An acidic protein surface with aromatic side chains among its charges poses two problems at once. A binder has to cover nonpolar rings, and it has to do so without stripping water from carboxylates that then have no partner. The site considered here, on a Knr4/Smi1-like domain-containing protein from Nocardia, is such a surface, and the binder is a miniprotein of 73 residues. None of these binders has been made or assayed; every structure and binding effect is a prediction.

Target sequence: MSFVADLVADLRRKGLTGPAQVKGCTAEEINALMEAQGVTSLPESYREFLECMGKDPYWLSQMGEWDYDWLLESKSLAREVVVEDYAGDFDGLEDIFVFQTHQGYMFYFFRGENLKDPDPRFYIFDGSRPIRLSDSTFNRWLSGLARYLPTELEMRNRNR

Starting binder: MRDEYILDFVEEILSLSDKQLERALRFFVRRNGPNALIERVSIYAKEHGYTIDAEDKKSAIEAIREFVKEVRK

Predicted complex (target, then binder):
Amino acid sequence: MSFVADLVADLRRKGLTGPAQVKGCTAEEINALMEAQGVTSLPESYREFLECMGKDPYWLSQMGEWDYDWLLESKSLAREVVVEDYAGDFDGLEDIFVFQTHQGYMFYFFRGENLKDPDPRFYIFDGSRPIRLSDSTFNRWLSGLARYLPTELEMRNRNR
Amino acid sequence: MRDEYILDFVEEILSLSDKQLERALRFFVRRNGPNALIERVSIYAKEHGYTIDAEDKKSAIEAIREFVKEVRK
């Protein structure tokens, strides 16, 4: 049983998977995403995420754009933002994989060297320098989001 | 990281820099279309006594940029 499959089972018990009960990607869809972003491998942890919930991650969509259909274009957006903010001085962008965006001005990515790591840390671009390295690996990060999700959504709804 | 969860879109764009605002509006239109942008912000605008004049604007983005300028006064 994979870490992400256990996480999804826990979210399902808590009623946080939505009417469609989250939806994963097929192998063909994952290959299409890899081609769209120009990479030949993905971290095992992220591939498991895509398989379990990548097409419709339901509650995670309240926290950013993680879904497969968007990620087919997300690297193009990230390139536009970096070129404008850094005037084209971020040459290593070709080998990154963008796995989440936030409202078009922040994005989260793996570098090419991380793509073979089973569960890497990742980088966060928000327009400031230096680009920030995450404190947690992808699986630990994902688990943290899932644990805080009910509390954060309740507080958000209480405030509006 | 507590900053990863999504804030309300209209409240978020009112706090963004001009550069970030332009990016957020282009992103919203790319993902949802220009009609959705106008509709989303119009609800907030009506609640706060503003109107969005999209008829004389060349784009939804221009209309919303003007709305943001009015609110920030």
């Amino acid at each position: 049983m994979s870490f992400v499959a256990d996480l999804v089972a826990d979210l399902r018990r808590k009623g946080l998977t939505g009417p469609a009960q989250v939806k994963g990607c097929t192998a063909e869809e994952i290959n299409a995403l890899m081609e769209a972003q120009g990479v030949t491998s993905l971290p095992e942890s992220y591939r498991e995420f895509l398989e379990c919930m990548g097409k419709d991650p339901y509650w995670l969509s309240q926290m950013g754009e993680w879904d497969y259909d968007w990620l087919l274009e997300s690297k193009s957006l990230a390139r536009e933002v970096v070129v404008e903010d850094y005037a084209g001085d971020f040459d290593g962008l070709e080998d990154i994989f963008v796995f989440q965006t936030h409202q078009g001005y922040m994005f989260y990515f793996f570098r090419g060297e991380n793509l073979k790591d089973p569960d890497p840390r990742f980088y966060i671009f928000d327009g400031s320098r230096p680009i920030r390295l995450s404190d947690s690996t992808f699986n630990r990060w994902l688990s943290g989001l899932a644990r805080y999700l009910p509390t954060e959504l309740e507080m958000r709804n209480r405030n509006r | 990281m507590r900053d990863e969860y999504i804030l309300d879109f209209v409240e978020e764009i009112l706090s963004l820099s001009d550069k970030q605002l332009e990016r957020a509006l282009r992103f919203f239109v790319r993902r949802n279309g220009p009609n959705a942008l106008i509709e989303r912000v119009s609800i907030y605008a009506k609640e706060h006594g503003y109107t969005i004049d999209a008829e004389d604007k060349k784009s939804a983005i221009e209309a919303i940029r003007e709305f943001v300028k009015e609110v920030r006064k």

In the starting model, the binder's second helix presents Arg23, Arg26, Arg30 and Arg31 to target carboxylates, with Phe27 beside the target's Trp70. The binder's Glu12, Leu16 and Gln20 gather around target Tyr105. Each candidate carries one or more swaps in the binder and is compared with the parent sequence, meaning the best design so far.

The first candidate changes Phe9 to Tyr in the first helix, where the phenyl ring only grazes target Gln103. It comes out ahead in the prediction and becomes the parent sequence. Tyr9 grazes the same residue, while the binder shifts and its Arg30 leaves target Trp70. The added hydroxyl has no evident partner, so the contacts do not explain the gain.

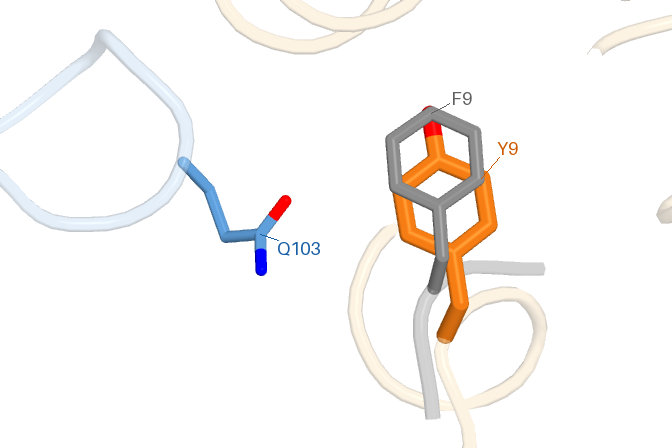
Phe9 to Tyr beside target Gln103, with the old side chain in gray, the new one in orange and the target in blue. Dashes in these pictures mark polar contacts in a single prediction; the text counts only contacts that most of the models share.

Next come Asp8 to Ile, Leu16 to Arg and Arg30 to Lys. Asp8 and Arg30 form salt bridges with the target's Arg160 and Glu80, respectively, and Leu16, in a loop, rests on target Tyr105. Predicted binding is reduced. The binder cannot be placed reliably, and either disturbed charge pairing or the loss of nonpolar cover for the tyrosine could be responsible.

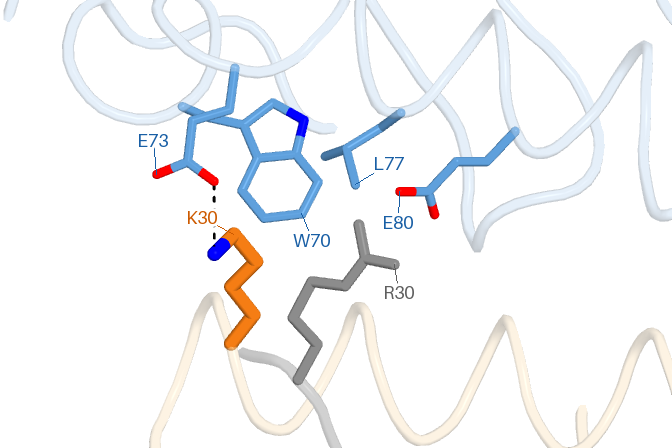
Arg30 to Lys, with target Trp70, Glu73, Leu77 and Glu80.

Another candidate combines Ile6 to Val, Tyr9 to Ile and Arg23 to Glu. The first two positions just brush the target's Met63 and Gln103, whereas Arg23 pairs with its Glu80, Glu84 and Asp85 and lies against its Val81, Gly104 and Tyr105. This is expected to be a far weaker binder. No dependable complex emerges. A carboxylate facing three others is the likeliest cause, although that swap is not isolated.

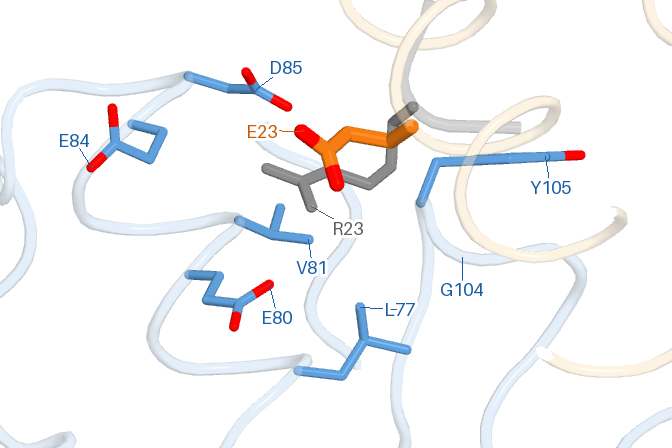
Arg23 to Glu among target residues including Glu80, Val81, Glu84 and Asp85.

Glu4 to Gln, Arg23 to Lys and Phe27 to Arg are tried together. Glu4 has no lasting contact, Arg23 serves the acidic cluster, and Phe27 nestles against the target's Glu65, Trp70, Leu77, Gln103 and Gly104. The candidate comes out far behind in the prediction, with its placement uncertain. Lysine keeps the charge but cannot spread hydrogen bonds as arginine does, and a charge at position 27 probably suits the nonpolar neighbors poorly.

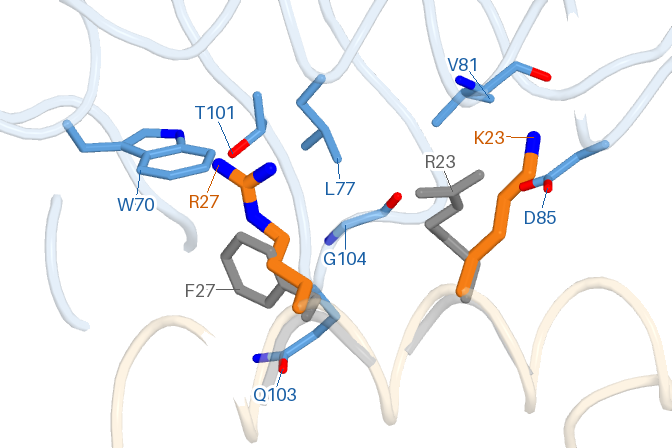
Arg23 to Lys and Phe27 to Arg overlaid on the parent's pose, near target Trp70, Leu77, Val81 and Asp85.

Consider now Lys19 to Glu, Phe27 to Asp and Arg30 to Glu, all in the second helix. Lys19 lies against target Asp85 and Tyr86 and hydrogen bonds to the Asp85 backbone, Phe27 covers the target's Trp70 patch, and Arg30 pairs with target Glu80. The set is predicted to be very harmful. No clear binding mode results, plausibly because a ring is lost while three acids approach an acidic surface.

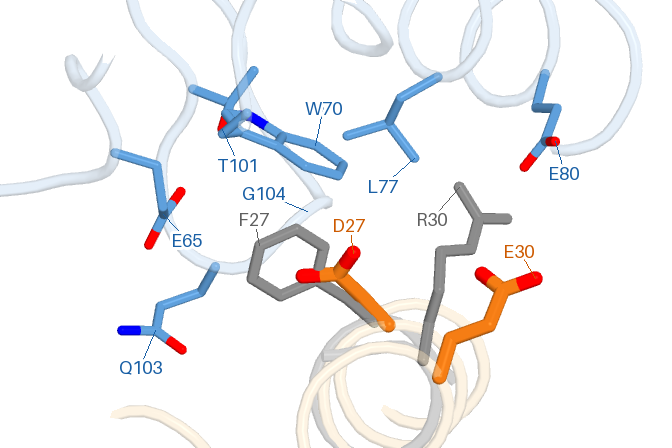
Phe27 to Asp and Arg30 to Glu on the parent's pose, near target Glu65, Trp70, Leu77 and Glu80.

Lys19 to Arg, made alone, alters the residue that reaches target Asp85 and Tyr86. Predicted binding is greatly reduced. There is no trustworthy pose to inspect, but since the charge is conserved, the size or hydrogen-bonding geometry of lysine may matter here.

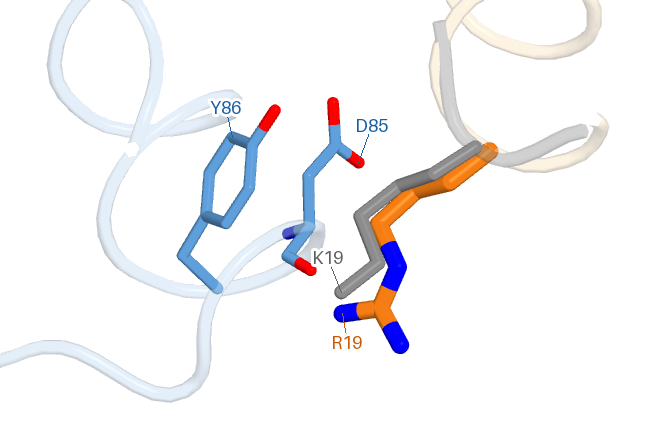
Lys19 to Arg superposed on the parent's pose, beside target Asp85 and Tyr86.

The following candidate carries Asp3 to Gln, Glu12 to Ser and Phe27 to Lys. Asp3 has no regular partner, Glu12 hydrogen bonds from the first helix to target His102 and Tyr105, and Phe27 sits against target Trp70 and Leu77. A much weaker binder is expected, and its position is unresolved. Serine is probably too short for both hydrogen bonds, and lysine offers no flat ring; either loss might suffice.

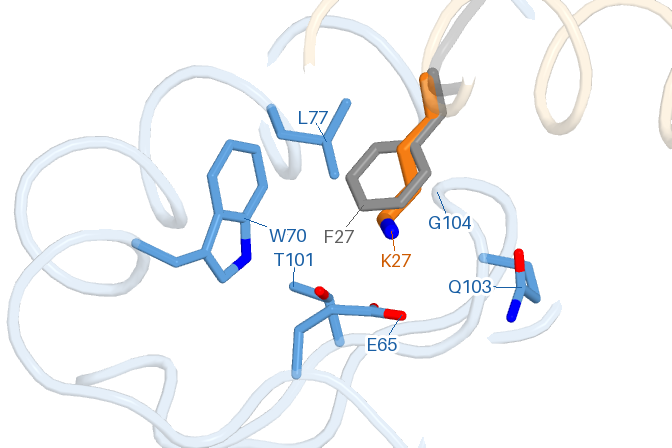
Phe27 to Lys on the parent's pose, among target Glu65, Trp70, Leu77 and Gln103.

Arg30 to Glu is then paired with Thr51 to Val. The arginine bridges to target Glu80, and the threonine occupies a loop with no persistent target contact. This pair comes out behind in the prediction. Neither new residue engages the target, and as the binder moves, Lys19 loses its bond to the backbone of target Asp85 and Arg23 its bridge to target Glu80. These indirect losses may account for the result.

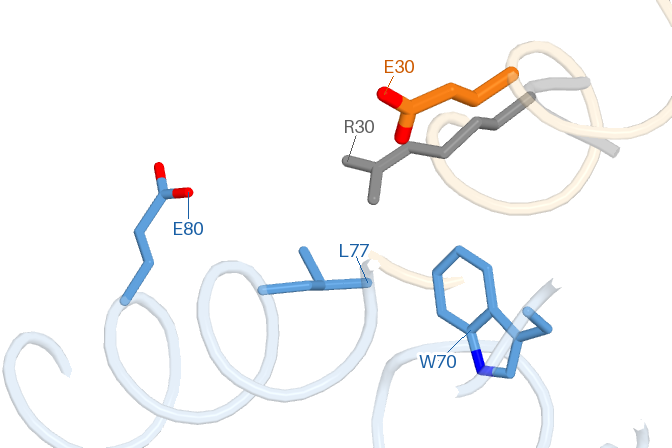
Arg30 to Glu, with target Trp70, Leu77 and Glu80.

Arg30 to Glu appears again, with Glu22 to Asp in the second helix and Arg65 to Lys in the binder's fourth. Of the old residues, only Arg30 holds the target, through Glu80. Predicted binding is greatly improved, and all three swaps enter the parent sequence. The pose changes, yet none of the new side chains makes a steady contact, so the gain has no visible cause. The salt bridge from position 30 seems dispensable, at least in this company.

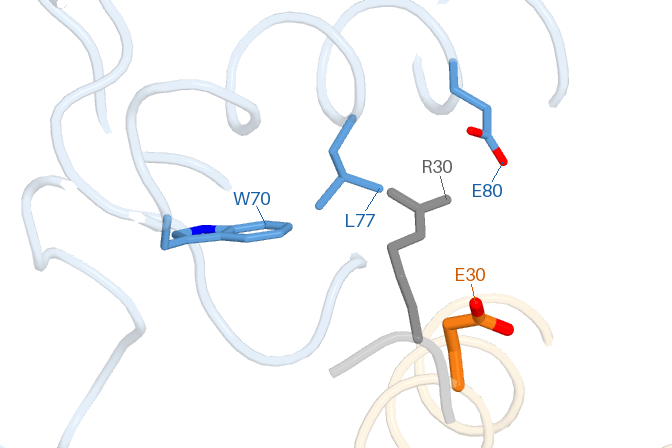
Arg30 to Glu, shown near target Trp70, Leu77 and Glu80.

On this parent, Glu12 to Lys accompanies Arg23 to Met. Glu12 bonds to target His102 and Tyr105, and Arg23 still meets three target carboxylates. The prediction puts the candidate far behind, without a credible docking arrangement. Methionine can imitate the aliphatic stem of arginine but forms no salt bridges, while lysine cannot accept hydrogen bonds as glutamate does. Both may contribute.

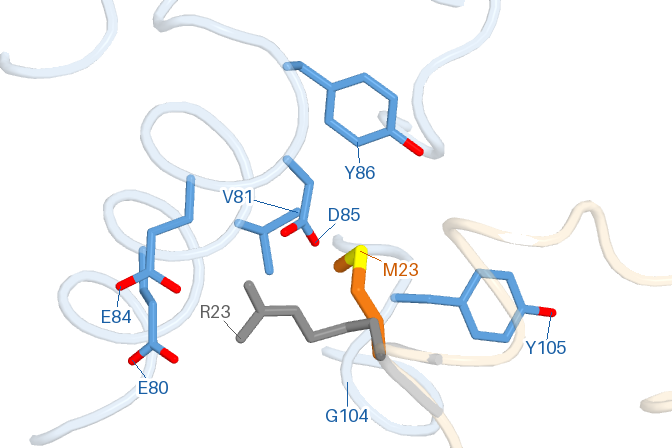
Arg23 to Met overlaid on the parent's pose, near target Glu80, Glu84, Asp85 and Tyr105.

Ala24 to Met lengthens a second-helix side chain that scarcely reaches target Gln103 and Tyr105. The swap is predicted to be strongly harmful. Met24 does press against both residues, but the binder changes position. Added contact evidently does not guarantee a gain, and the repositioning may be what costs this sequence.

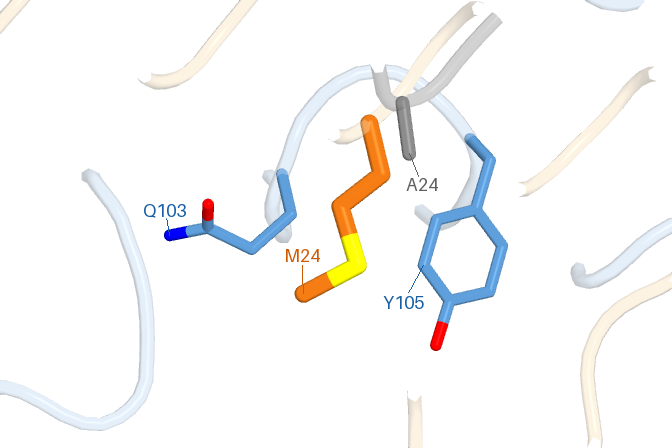
Ala24 to Met beside target Gln103 and Tyr105.

Phe27 to Met is another single swap, replacing the ring that meets target Glu65, Trp70, Leu77, Gln103 and Gly104. It is expected to give a much weaker binder. Met27 keeps all those neighbors except Gln103, but the interface rearranges. Binder Tyr5 picks up target Gly144 and Leu145, Lys19 trades target Asp85 and Tyr86 for a bridge to Glu84, and Gln20 loses its hydrogen bond to the backbone of target Asp126. Hydrophobicity alone appears insufficient; the rigid ring may help seat the helix.

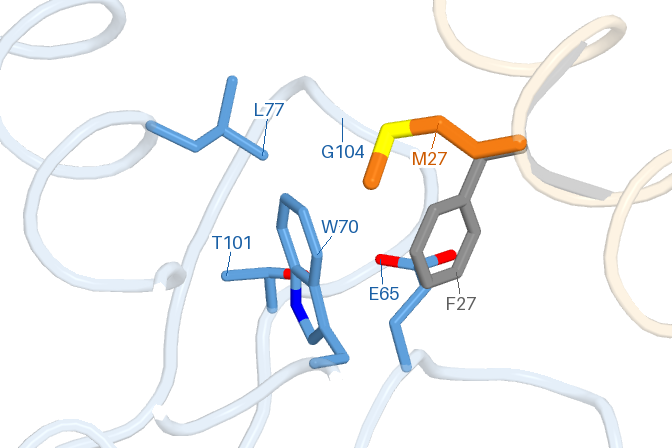
Phe27 to Met with the parent laid onto the new pose, near target Glu65, Trp70, Leu77 and Gly104.

Tyr5 to Val, Ala24 to Leu and Phe27 to Pro form the next candidate. Tyr5 hydrogen bonds to target Gln62, Ala24 skims target Gln103 and Tyr105, and Phe27 covers the target's Trp70 patch. Predicted binding is sharply reduced, and no reliable pose is found. Proline is a natural suspect, since it removes both the aromatic ring and a backbone hydrogen-bond donor in a helix, but the other swaps may share the blame.

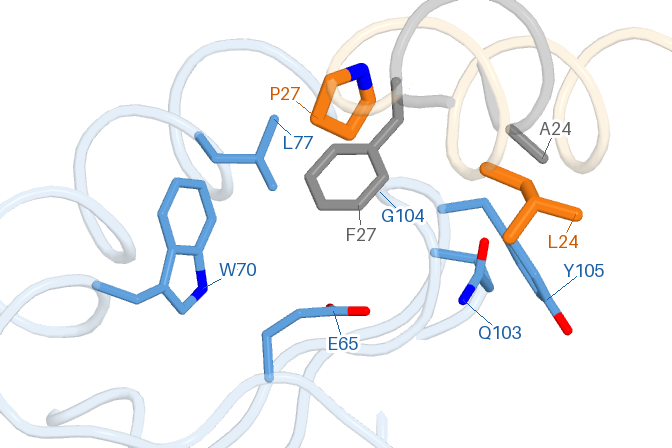
Phe27 to Pro and Ala24 to Leu on the parent's pose, near target Trp70, Leu77, Gln103 and Tyr105.

Ala24 to Met returns alongside Ser17 to Asn. Ser17 lies in the loop before the second helix without a stable target contact, and Ala24 is just within reach of target Gln103 and Tyr105. The pair is predicted to be helpful, and both swaps are carried forward. Met24 settles against those two residues, while Arg23 leaves target Gly104 and Phe27 leaves target Leu77. Asn17 finds no partner on the target, yet it is the only difference from Ala24 to Met alone. It may adjust the loop so that methionine fits without displacing the binder.

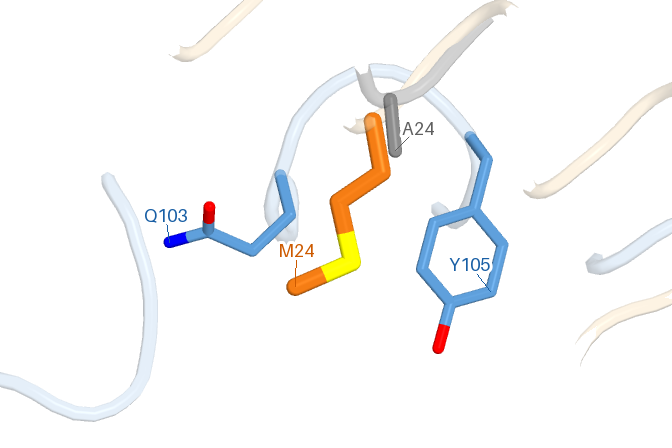
Ala24 to Met, with target Gln103 and Tyr105.

Phe28 to Ala trims a second-helix residue that has no consistent contact with the target. The candidate falls behind in the prediction. Ala28 makes no such contact either, but the pose moves, suggesting that the ring supports the interface from within the binder.

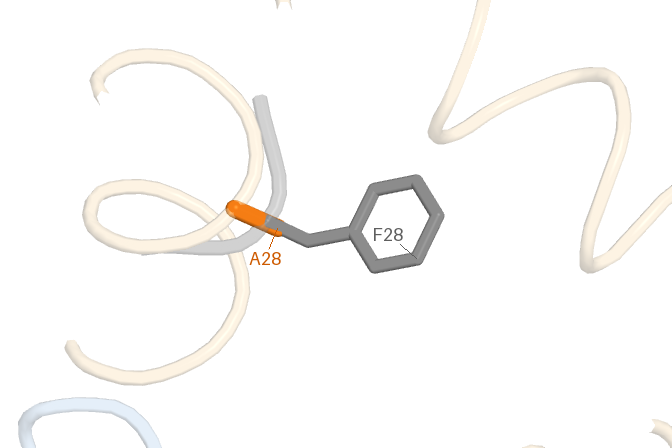
Phe28 to Ala, with no target residue near enough to draw.

Tyr9 to Phe and Arg31 to Tyr change two residues that lightly touch target Gln103 and Trp70, respectively. A weaker binder is expected. Tyr31 now leans on Trp70 and Arg23 regains target Gly104 in a shifted pose, while Phe9 has no steady partner. The contacts offer little explanation, though the result agrees with the earlier preference for tyrosine at position 9.

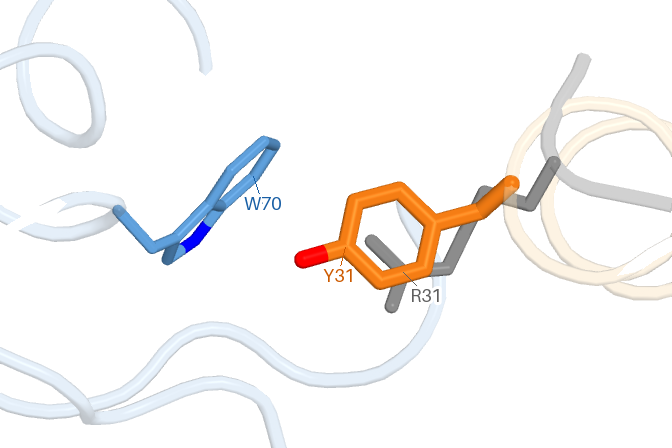
Arg31 to Tyr beside target Trp70.

Gln20 to Glu is combined with Phe27 to Asp. Gln20 lies on target Tyr105 and bonds to the backbone of target Asp126; Phe27 contacts target Glu65, Trp70, Gln103 and Gly104. This candidate comes out far behind in the prediction and has no well-defined pose. Likely reasons are that glutamate lacks the amide's hydrogen-bond donor and that aspartate replaces a ring with a negative charge near target Glu65.

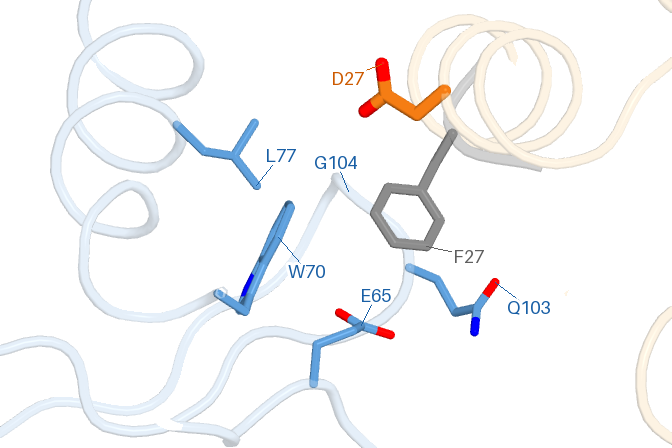
Phe27 to Asp superposed on the parent's pose, among target Glu65, Trp70, Leu77, Gln103 and Gly104.

Met24 to Phe comes with Tyr50 to Phe. Met24 rests against target Gln103 and Tyr105, whereas Tyr50, in a loop, has no sustained target contact. The swaps are predicted to be very harmful. Phe24 touches the same two residues, but the binder shifts, bringing its Tyr5 against target Glu152 and into a hydrogen bond with target Arg156. A rigid ring may fit position 24 less easily than methionine, though an effect of the lost Tyr50 hydroxyl cannot be excluded.

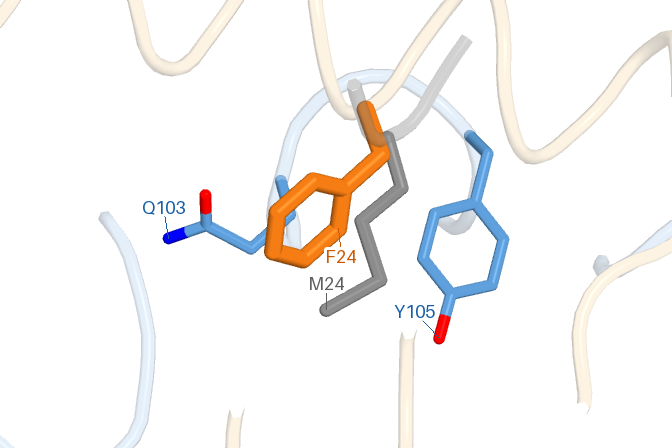
Met24 to Phe beside target Gln103 and Tyr105.

The best design overall carries Phe9 to Tyr, Ser17 to Asn, Glu22 to Asp, Ala24 to Met, Arg30 to Glu and Arg65 to Lys. It is expected to be a much stronger binder than the starting design, and its interface is modelled with confidence.

Final binder: MRDEYILDYVEEILSLNDKQLDRMLRFFVERNGPNALIERVSIYAKEHGYTIDAEDKKSAIEAIKEFVKEVRK

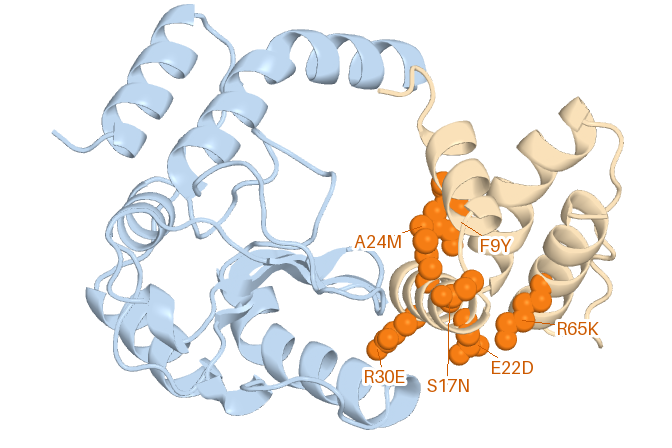
The whole final complex, with the target in pale blue, the binder in pale orange and side chains that differ from the start as orange spheres.

For this target, the predictions favor a helix that offers positive charge and an aromatic ring about one turn apart. Binder Arg23 meets the target's Glu80, Glu84 and Asp85, with Arg26 also bridging to Glu80, and Phe27 covers the patch around target Trp70. Single swaps support phenylalanine over methionine at position 27 and lysine over arginine at position 19. Around target Tyr105, the favored design keeps nonpolar Leu16, with Glu12 hydrogen bonding to target His102 and Tyr105 and Gln20 to the backbone of target Asp126. The case for these three binder residues and Arg23 rests on contacts and combined swaps, so it is less direct.

Away from that core, the predictions prefer binder Tyr9 and Phe28 despite their slight or absent contacts. They favor Met24 when Asn17 is present, and Glu30 when it comes with Asp22 and Lys65, so these are best kept as sets. They disfavor designs that put acids at binder positions 19, 20, 23 or 27, remove the ring at 27, or add one at 24. Even a conservative swap or an extra contact can lower predicted binding, so each should be judged by what happens to the whole interface.